# Shaping a Minibinder for a Nonomuraea DUF6197 Protein

The target is a DUF6197 family protein from an unclassified Nonomuraea, and the sequence shown may be one domain of it.

Target sequence: MTTTLDLAAAPVLLRAANIITQHGHATGDFNPDSGGYDIPGAIAEASGISPDDWDDTAAGRPTLRDYDTAADHETALAEWKAGRRASLAALRTLLSHLDGAARPEDMSRKELIERISLWNDHDDRTPAEVITALRTAAEAVTPWPTKPGP

The starting design is a minibinder of 69 residues: MSKEEEMQEYPEKRQEFFKEINKLIKEFLEEKKKNDPSSPKTKELSKELDKAWNGFQKYNKKLMKAVEE

Predicted structure:
Amino acid sequence: MTTTLDLAAAPVLLRAANIITQHGHATGDFNPDSGGYDIPGAIAEASGISPDDWDDTAAGRPTLRDYDTAADHETALAEWKAGRRASLAALRTLLSHLDGAARPEDMSRKELIERISLWNDHDDRTPAEVITALRTAAEAVTPWPTKPGP
Amino acid sequence: MSKEEEMQEYPEKRQEFFKEINKLIKEFLEEKKKNDPSSPKTKELSKELDKAWNGFQKYNKKLMKAVEE
């Protein structure tokens, strides 16, 4: 049975494609001042993570004292954790799609970002290719068994 | 609607969302090539694209909740 984490990867990848569609494609920087996003930057943005904070695994973590009740804090923390996990699932899904020989499940977030950045920054890479790769990876995610049971 | 029925509908519902979003992406990129990126048409397509994505994410969140039950 597919986990809820796998279900969350597709929306992140599709949102990342939409972000690049709307704001432009970039290379060499997650979200440069000149505008646009590279793929890791778009995935961060799609997951509610600032591209500037992408390397900080604790960035944006809800702090208990900032909430009126413990229940509100628990809800915010659960959403933050789900977003962080969904971003990781999106990175793994995309890399698996881009490179069938890769073993994304064995890679840290940093390794995934580095590998995807190399693909993103290739001289021949076009915005259309980037957007298509994200959309296709999102469509290829199969969080369910789509084939009939045996 | 039962959990099992929602899961059976997911492939078709997902395809409907992707079809609409893919169409809007194509229209947005074509409009952007023809005109100023700040044109009213480009801005309108950007809003439609955001709306379509929000619809998909809302549906996907509902499905994830049903799966967890």

The site takes in the target's helical residues between Thr4 and Gln22, another helical stretch from Ile131 to Glu139, and nearby loops, including a proline-rich tail.

All structures and binding effects here are computed predictions, not experimental findings. Each round applies changes chosen by a script to the current lead, the best design so far.

## Round 1

Q: What happens with methionine in place of Arg14, in the binder's first helix?

A: It is a predicted loss. A positive charge gives way to a nonpolar chain, but neither design docks reliably, so contacts cannot explain the result.

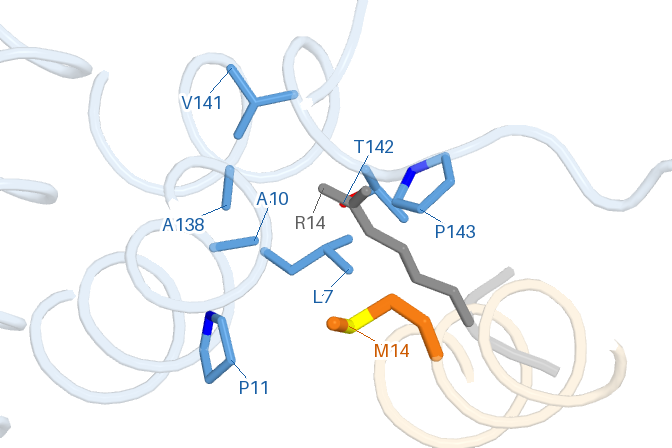
Methionine (orange, new) in place of Arg14 (gray, old), with target residues in blue, including Leu7, Pro11 and Val141. These views use one predicted model apiece and draw its polar contacts as dashes; a bond that most other predictions lack is treated as absent in the text.

## Round 2

Q: What about arginine in place of Tyr10, leucine in place of Arg14 and glutamate in place of Leu29, all in the first helix?

A: The design is predicted to bind worse. Its placement remains uncertain, and no single change can be blamed.

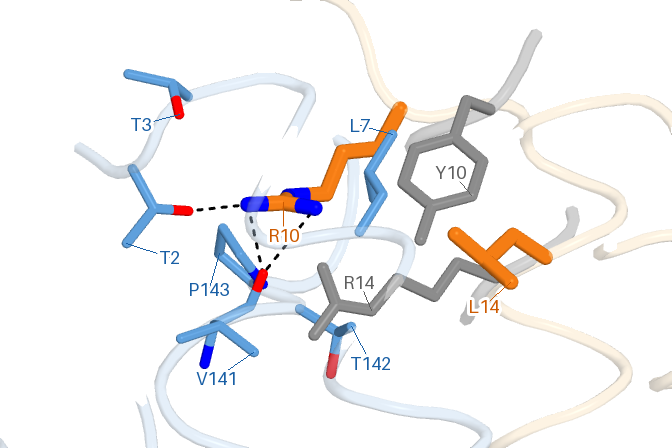
Arginine in place of Tyr10 and leucine in place of Arg14, old binder overlaid on the new pose, with target Leu7 and Pro143.

## Round 3

Q: How does lysine in place of Gln15 fare in the first helix?

A: It is computed to be unfavorable. The change adds positive charge, but there is no dependable interface to show what that charge meets.

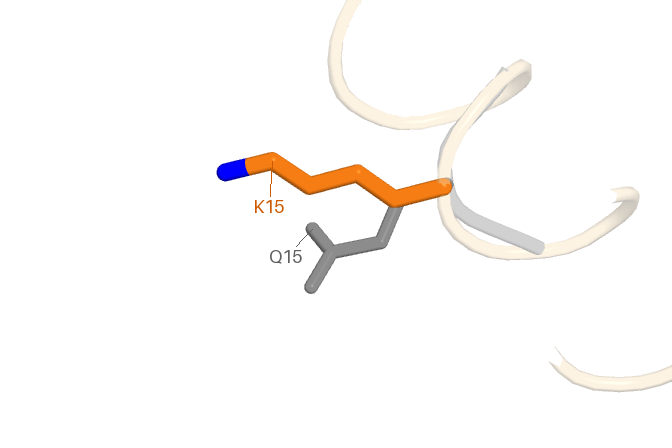
Lysine in place of Gln15, old binder overlaid on the new pose, with no target residue near enough to draw.

## Round 4

Q: Suppose the first helix takes arginine in place of Ile21 and phenylalanine in place of Leu29, and the second takes phenylalanine in place of Leu49?

A: The result is a predicted loss. Aliphatic side chains become charged or aromatic, but without settled docking the cause is unknown.

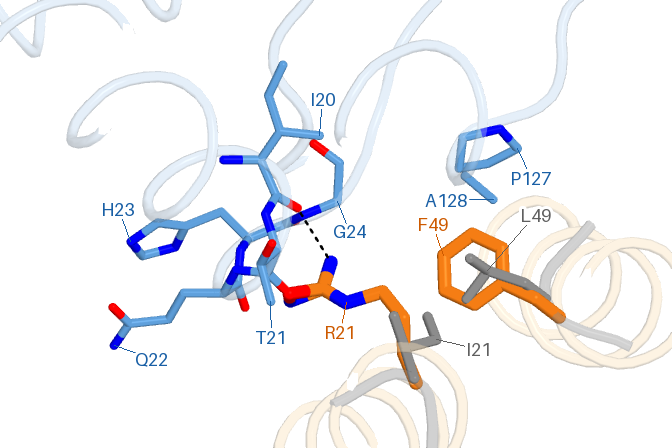
Arginine in place of Ile21 and phenylalanine in place of Leu49, old binder overlaid on the new pose, with target Thr21, Gln22 and Ala128.

## Round 5

Q: What does histidine in place of Asn60 do in the second helix?

A: The binder is predicted to bind worse. An amide becomes a larger polar ring, with no trustworthy contacts to interpret.

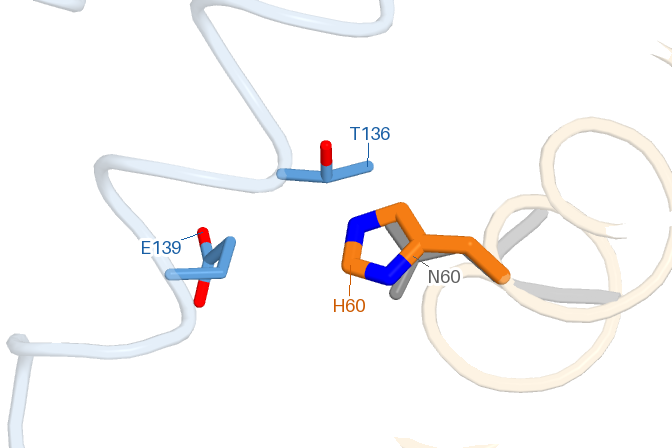
Histidine in place of Asn60, old binder overlaid on the new pose, with target Thr136 and Glu139.

## Round 6

Q: And valine in place of Met7, early in the first helix?

A: This is computed to be unfavorable. Valine generally suits helices less well than methionine, which may matter, though the binder's position on the target remains unresolved.

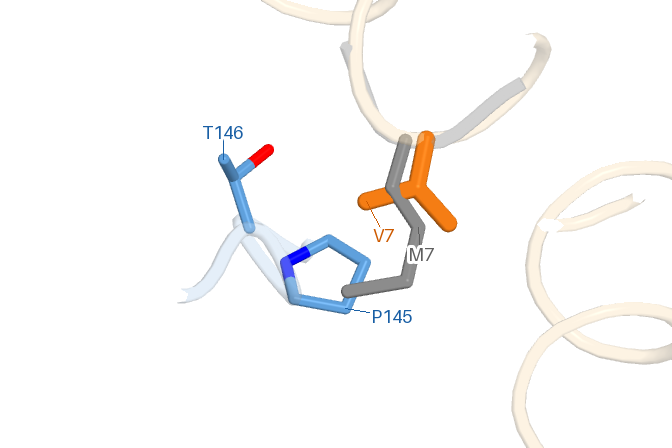
Valine in place of Met7, old binder overlaid on the new pose, with target Pro145 and Thr146.

## Round 7

Q: What follows from asparagine in place of Asp50, glycine in place of Val67 and alanine in place of Glu68, all in the second helix?

A: A predicted loss follows. Negative charges go and glycine may loosen the helix end, but no reliable contacts offer an explanation. The starting design remains the current lead.

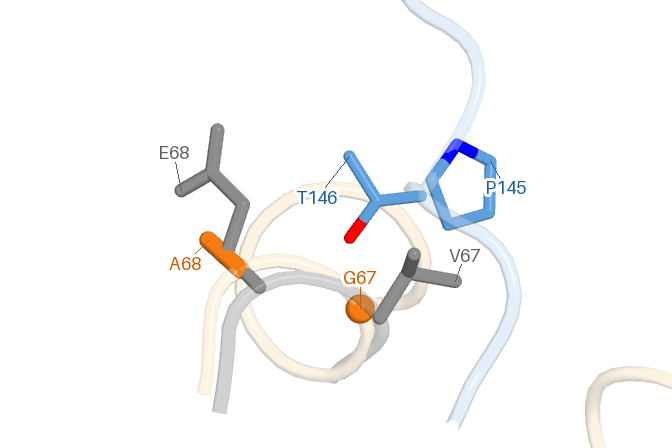
Glycine in place of Val67 and alanine in place of Glu68, old binder overlaid on the new pose, with target Pro145 and Thr146.

## Round 8

Q: What about tyrosine in place of Gln8, aspartate in place of Asn22 and glutamine in place of Lys26, all in the first helix?

A: They bring a large predicted gain, and all are carried forward. The binder now has a well-defined position. Its Tyr8 rests against target Pro148, and its Asp22 forms a salt bridge with target Arg135, while its Gln26 makes no lasting contact.

Aromatic rings pair well with proline, and adding an acid while removing a nearby lysine plausibly suits the target's arginine. The credit belongs to the set.

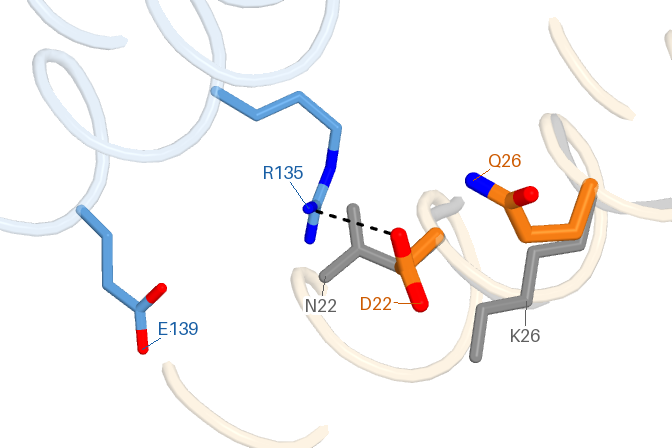
Aspartate in place of Asn22 and glutamine in place of Lys26, with target Arg135 and Glu139.

## Round 9

Q: Suppose the first helix takes asparagine in place of Asp22 and glutamine in place of Phe28, and the second takes histidine in place of Phe56?

A: The design is predicted to bind far worse, and its docking becomes uncertain. In the current lead, Asp22 pairs with target Arg135, Phe28 lies against target Thr21 and Gln22, and Phe56 covers target Ala10, Pro11 and Leu14. Giving up charge pairing and nonpolar surface together probably costs too much.

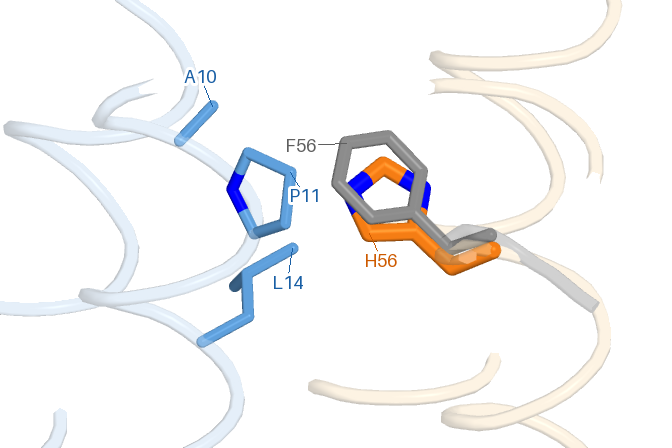
Histidine in place of Phe56, with target Ala10, Pro11 and Leu14.

## Round 10

Q: How does glutamine in place of Ile21 fare in the first helix?

A: It is computed to be favorable and joins the current lead. Isoleucine simply leans on target Leu14. Glutamine keeps that contact, reaches target Arg135, and hydrogen bonds to the target's Asn18, Arg135 and Leu14 backbone. Binder Leu49 also settles against target Asn18. An amide seems well matched to this border between nonpolar and polar surface.

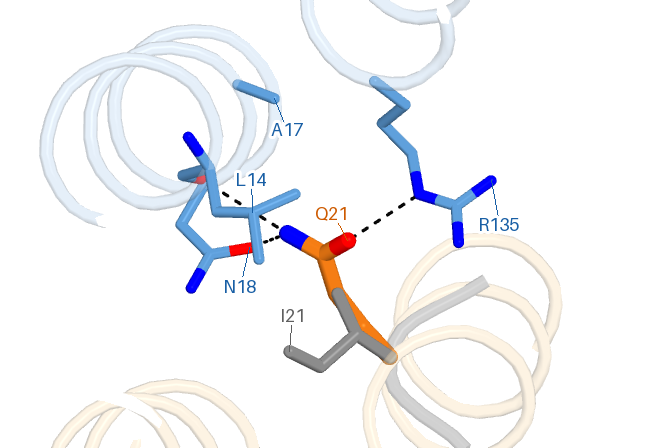
Glutamine in place of Ile21, with target Leu14, Ala17, Asn18 and Arg135.

## Round 11

Q: What does tyrosine in place of Phe28 do in the first helix?

A: It causes a large predicted loss. Phenylalanine sits against target Thr21 and Gln22, whereas the tyrosine design cannot be placed with confidence. There may be no room for the added hydroxyl, though no new contacts confirm this.

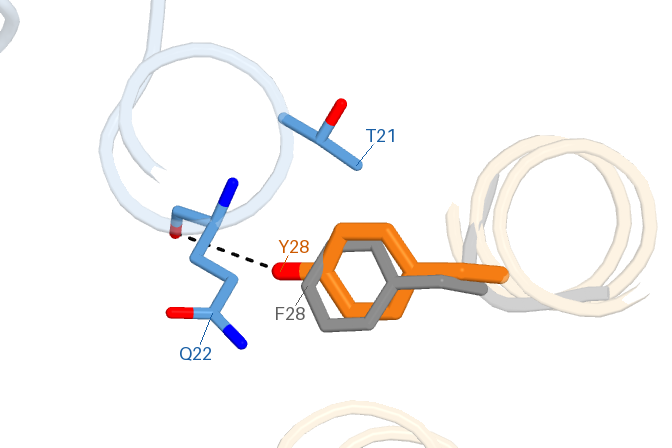
Tyrosine in place of Phe28, with target Thr21 and Gln22.

## Round 12

Q: And aspartate in place of Phe18, in the same helix?

A: It is computed to be strongly unfavorable. The backbone hydrogen bond to target Arg135 survives, but the ring's packing against target Leu14, Ala138 and Glu139 disappears, and a negative charge now sits near that glutamate. Binder Tyr10 also leaves target Trp144, and binder Arg14 loses hydrogen bonds to the target backbone at Glu139 and Val141. Lost packing and repulsion probably both contribute.

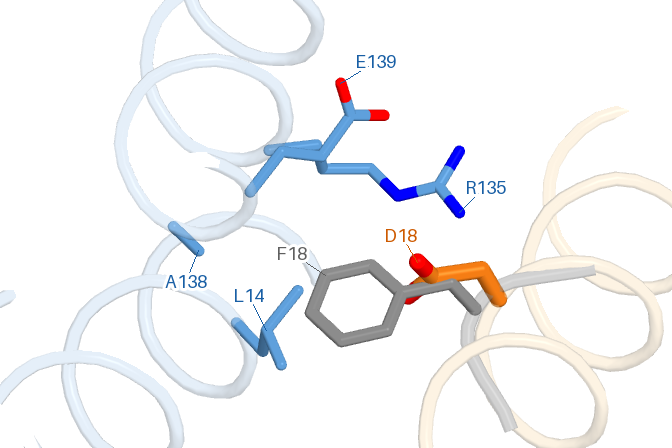
Aspartate in place of Phe18, with target Leu14, Arg135, Ala138 and Glu139.

## Round 13

Q: What comes of alanine in place of Asp22 in the first helix, with phenylalanine in place of Trp53 and leucine in place of Val67 in the second?

A: The design is predicted to bind worse. Alanine cannot form the salt bridge and only grazes target Arg135. Phenylalanine still covers target Pro11, Leu14 and Arg15, but lacks the ring NH that tryptophan offers the Pro11 backbone. Leucine keeps contact with target Leu7 but not Pro143. Any of these losses could matter.

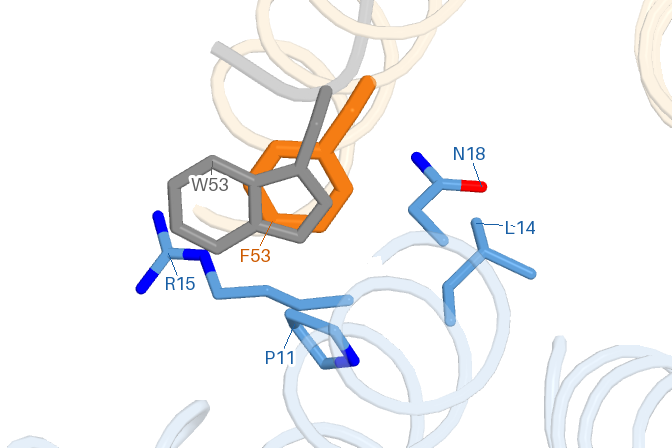
Phenylalanine in place of Trp53, with target Pro11, Leu14, Arg15 and Asn18.

## Round 14

Q: What happens with glutamine in place of Pro11, in the binder's first helix?

A: The design is predicted to bind better and becomes the current lead. Proline rests on target Trp144, while glutamine merely brushes target Pro143. Binder Phe18 gains packing against target Arg135, but binder Tyr10 leaves target Trp144, and binder Arg14 loses hydrogen bonds to the target backbone at Ala138 and Glu139.

These contacts do not readily explain the gain. Proline lacks the backbone NH used in helical hydrogen bonding, so replacing it may steady the helix.

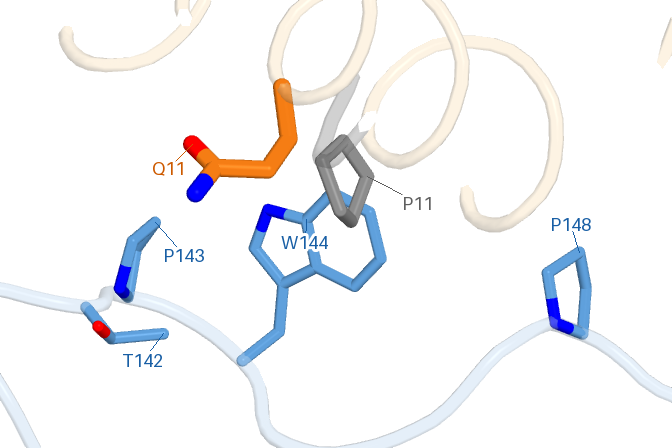
Glutamine in place of binder Pro11, with target Thr142, Pro143, Trp144 and Pro148.

## Round 15

Q: Suppose the first helix takes alanine in place of Gln11, and the second takes glutamate in place of Ser46 and tyrosine in place of Phe56?

A: Predicted binding is about the same, so the current lead stays. Alanine meets target Trp144 and Pro145, but glutamate gives up serine's hydrogen bonding to target Gln22. Tyrosine keeps target Leu14 while leaving Ala10 and Pro11. The new and lost contacts may offset each other.

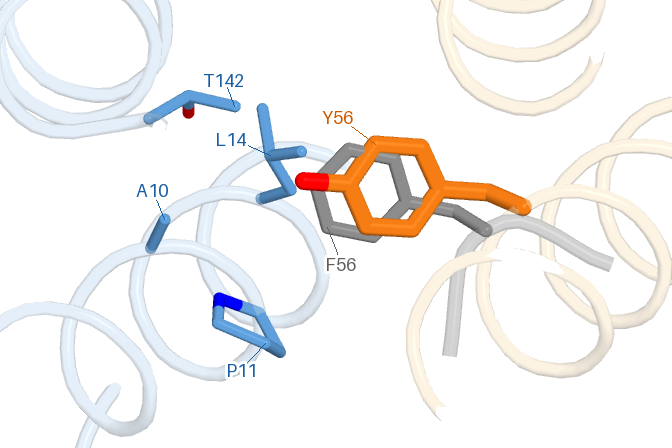
Tyrosine in place of Phe56, with target Ala10, Pro11, Leu14 and Thr142.

## Round 16

Q: How does tyrosine in place of Asp22 fare in the first helix?

A: It is computed to be roughly neutral and is not kept. The salt bridge goes, and binder Leu63 leaves target Leu7, but tyrosine still lies against target Arg135. A ring against arginine may compensate for the charge pair, which appears replaceable here.

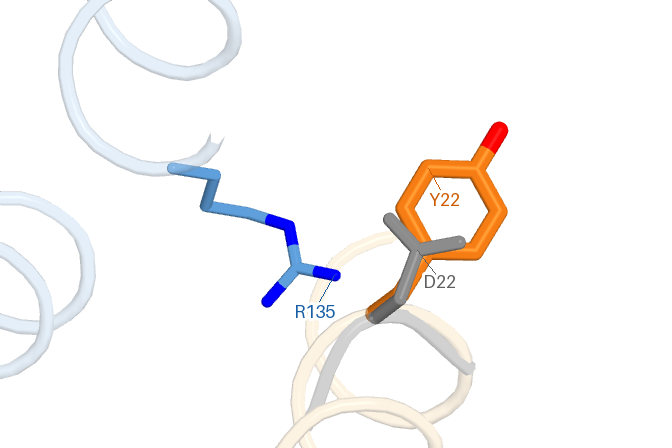
Tyrosine in place of Asp22, with target Arg135.

## Round 17

Q: What does threonine in place of Ser46 do in the second helix?

A: Predicted binding is essentially unchanged, and serine stays. Despite its hydroxyl, threonine only skims target Gln22, which loses its hydrogen bonds to binder positions 46 and 50. New ones, from binder Gln11 to target Thr142 and from binder Lys32 to the target's Thr21 backbone, may make up the difference.

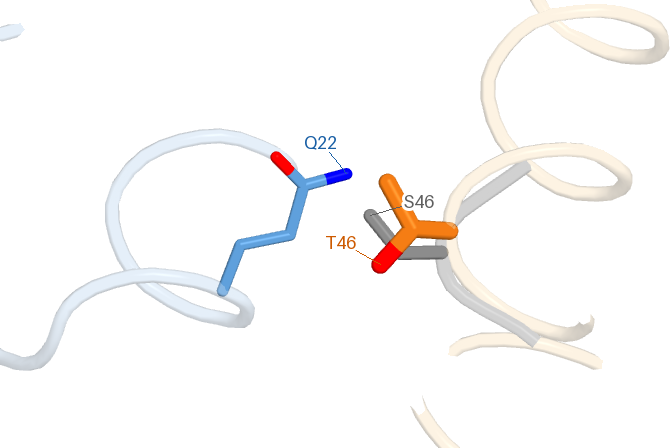
Threonine in place of Ser46, with target Gln22.

## Round 18

Q: What about histidine in place of Phe28 in the first helix, with tyrosine in place of both Phe56 and Leu63 in the second?

A: There is no clear predicted gain or loss, and the current lead stands. Histidine keeps target Thr21 but not Gln22, and binder Tyr56 keeps target Pro11 and Leu14 but not Ala10. Binder Tyr63 leaves target Leu7 and hardly reaches Pro143. Compensation may come from binder Leu29, which shifts from target Thr21 to Ala128 and Ile131, and binder Lys32, which hydrogen bonds to the target's Thr21 backbone.

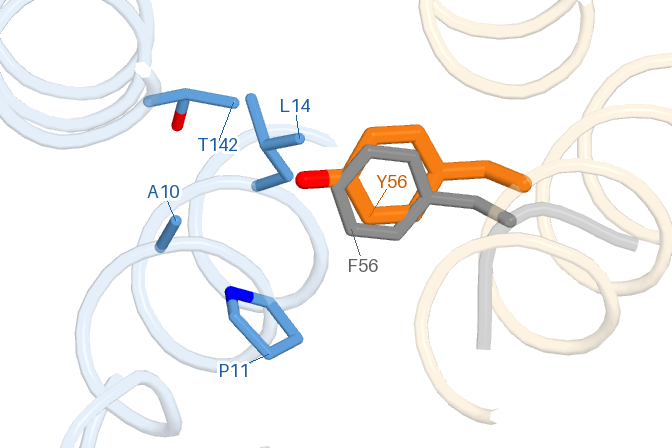
Tyrosine in place of Phe56, with target Ala10, Pro11, Leu14 and Thr142.

## What the target wants

The best design overall comes from round 14: MSKEEEMYEYQEKRQEFFKEQDKLIQEFLEEKKKNDPSSPKTKELSKELDKAWNGFQKYNKKLMKAVEE

It carries Tyr8, Gln11, Gln21, Asp22 and Gln26, and is predicted to bind far better than the start.

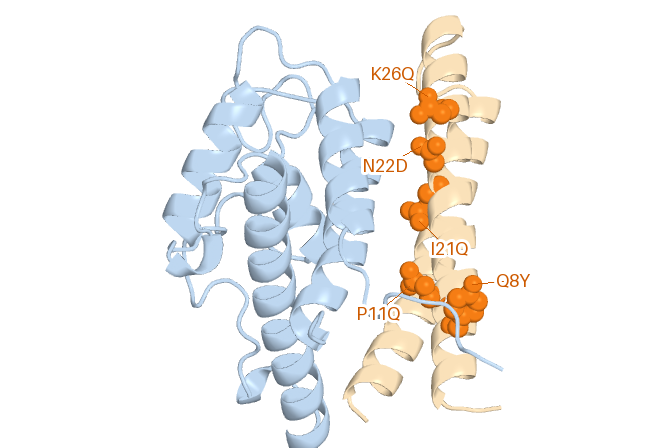
The final complex, target pale blue and binder pale orange, with side chains that differ from the start as orange spheres.

Along the binder's first helix, the predictions favor a nonpolar ring at position 18 against target Leu14, an amide at 21 that hydrogen bonds to target Asn18, and aspartate or tyrosine at 22 against target Arg135. Binder Ile25, Phe28 and Leu29 gather around target Thr21. Binder Tyr8 meets the target's tail from Thr146 to Pro148, though its contribution is never isolated.

Along the second helix, the favored design sets aromatic Trp53 and Phe56 over target Pro11 and Leu14, and nonpolar Leu63 and Met64 against target Leu7, whose backbone hydrogen bonds to binder Asn60. Binder Ser46 and Asp50 hydrogen bond to target Gln22, although those bonds appear replaceable.

The predictions argue against aspartate at binder position 18, beside target Glu139, and against tyrosine at binder position 28 or proline at 11. They also disfavor giving up the salt bridge together with the phenylalanines at binder positions 28 and 56, although histidine at 28 and tyrosine at 56 are tolerated in the combinations tried.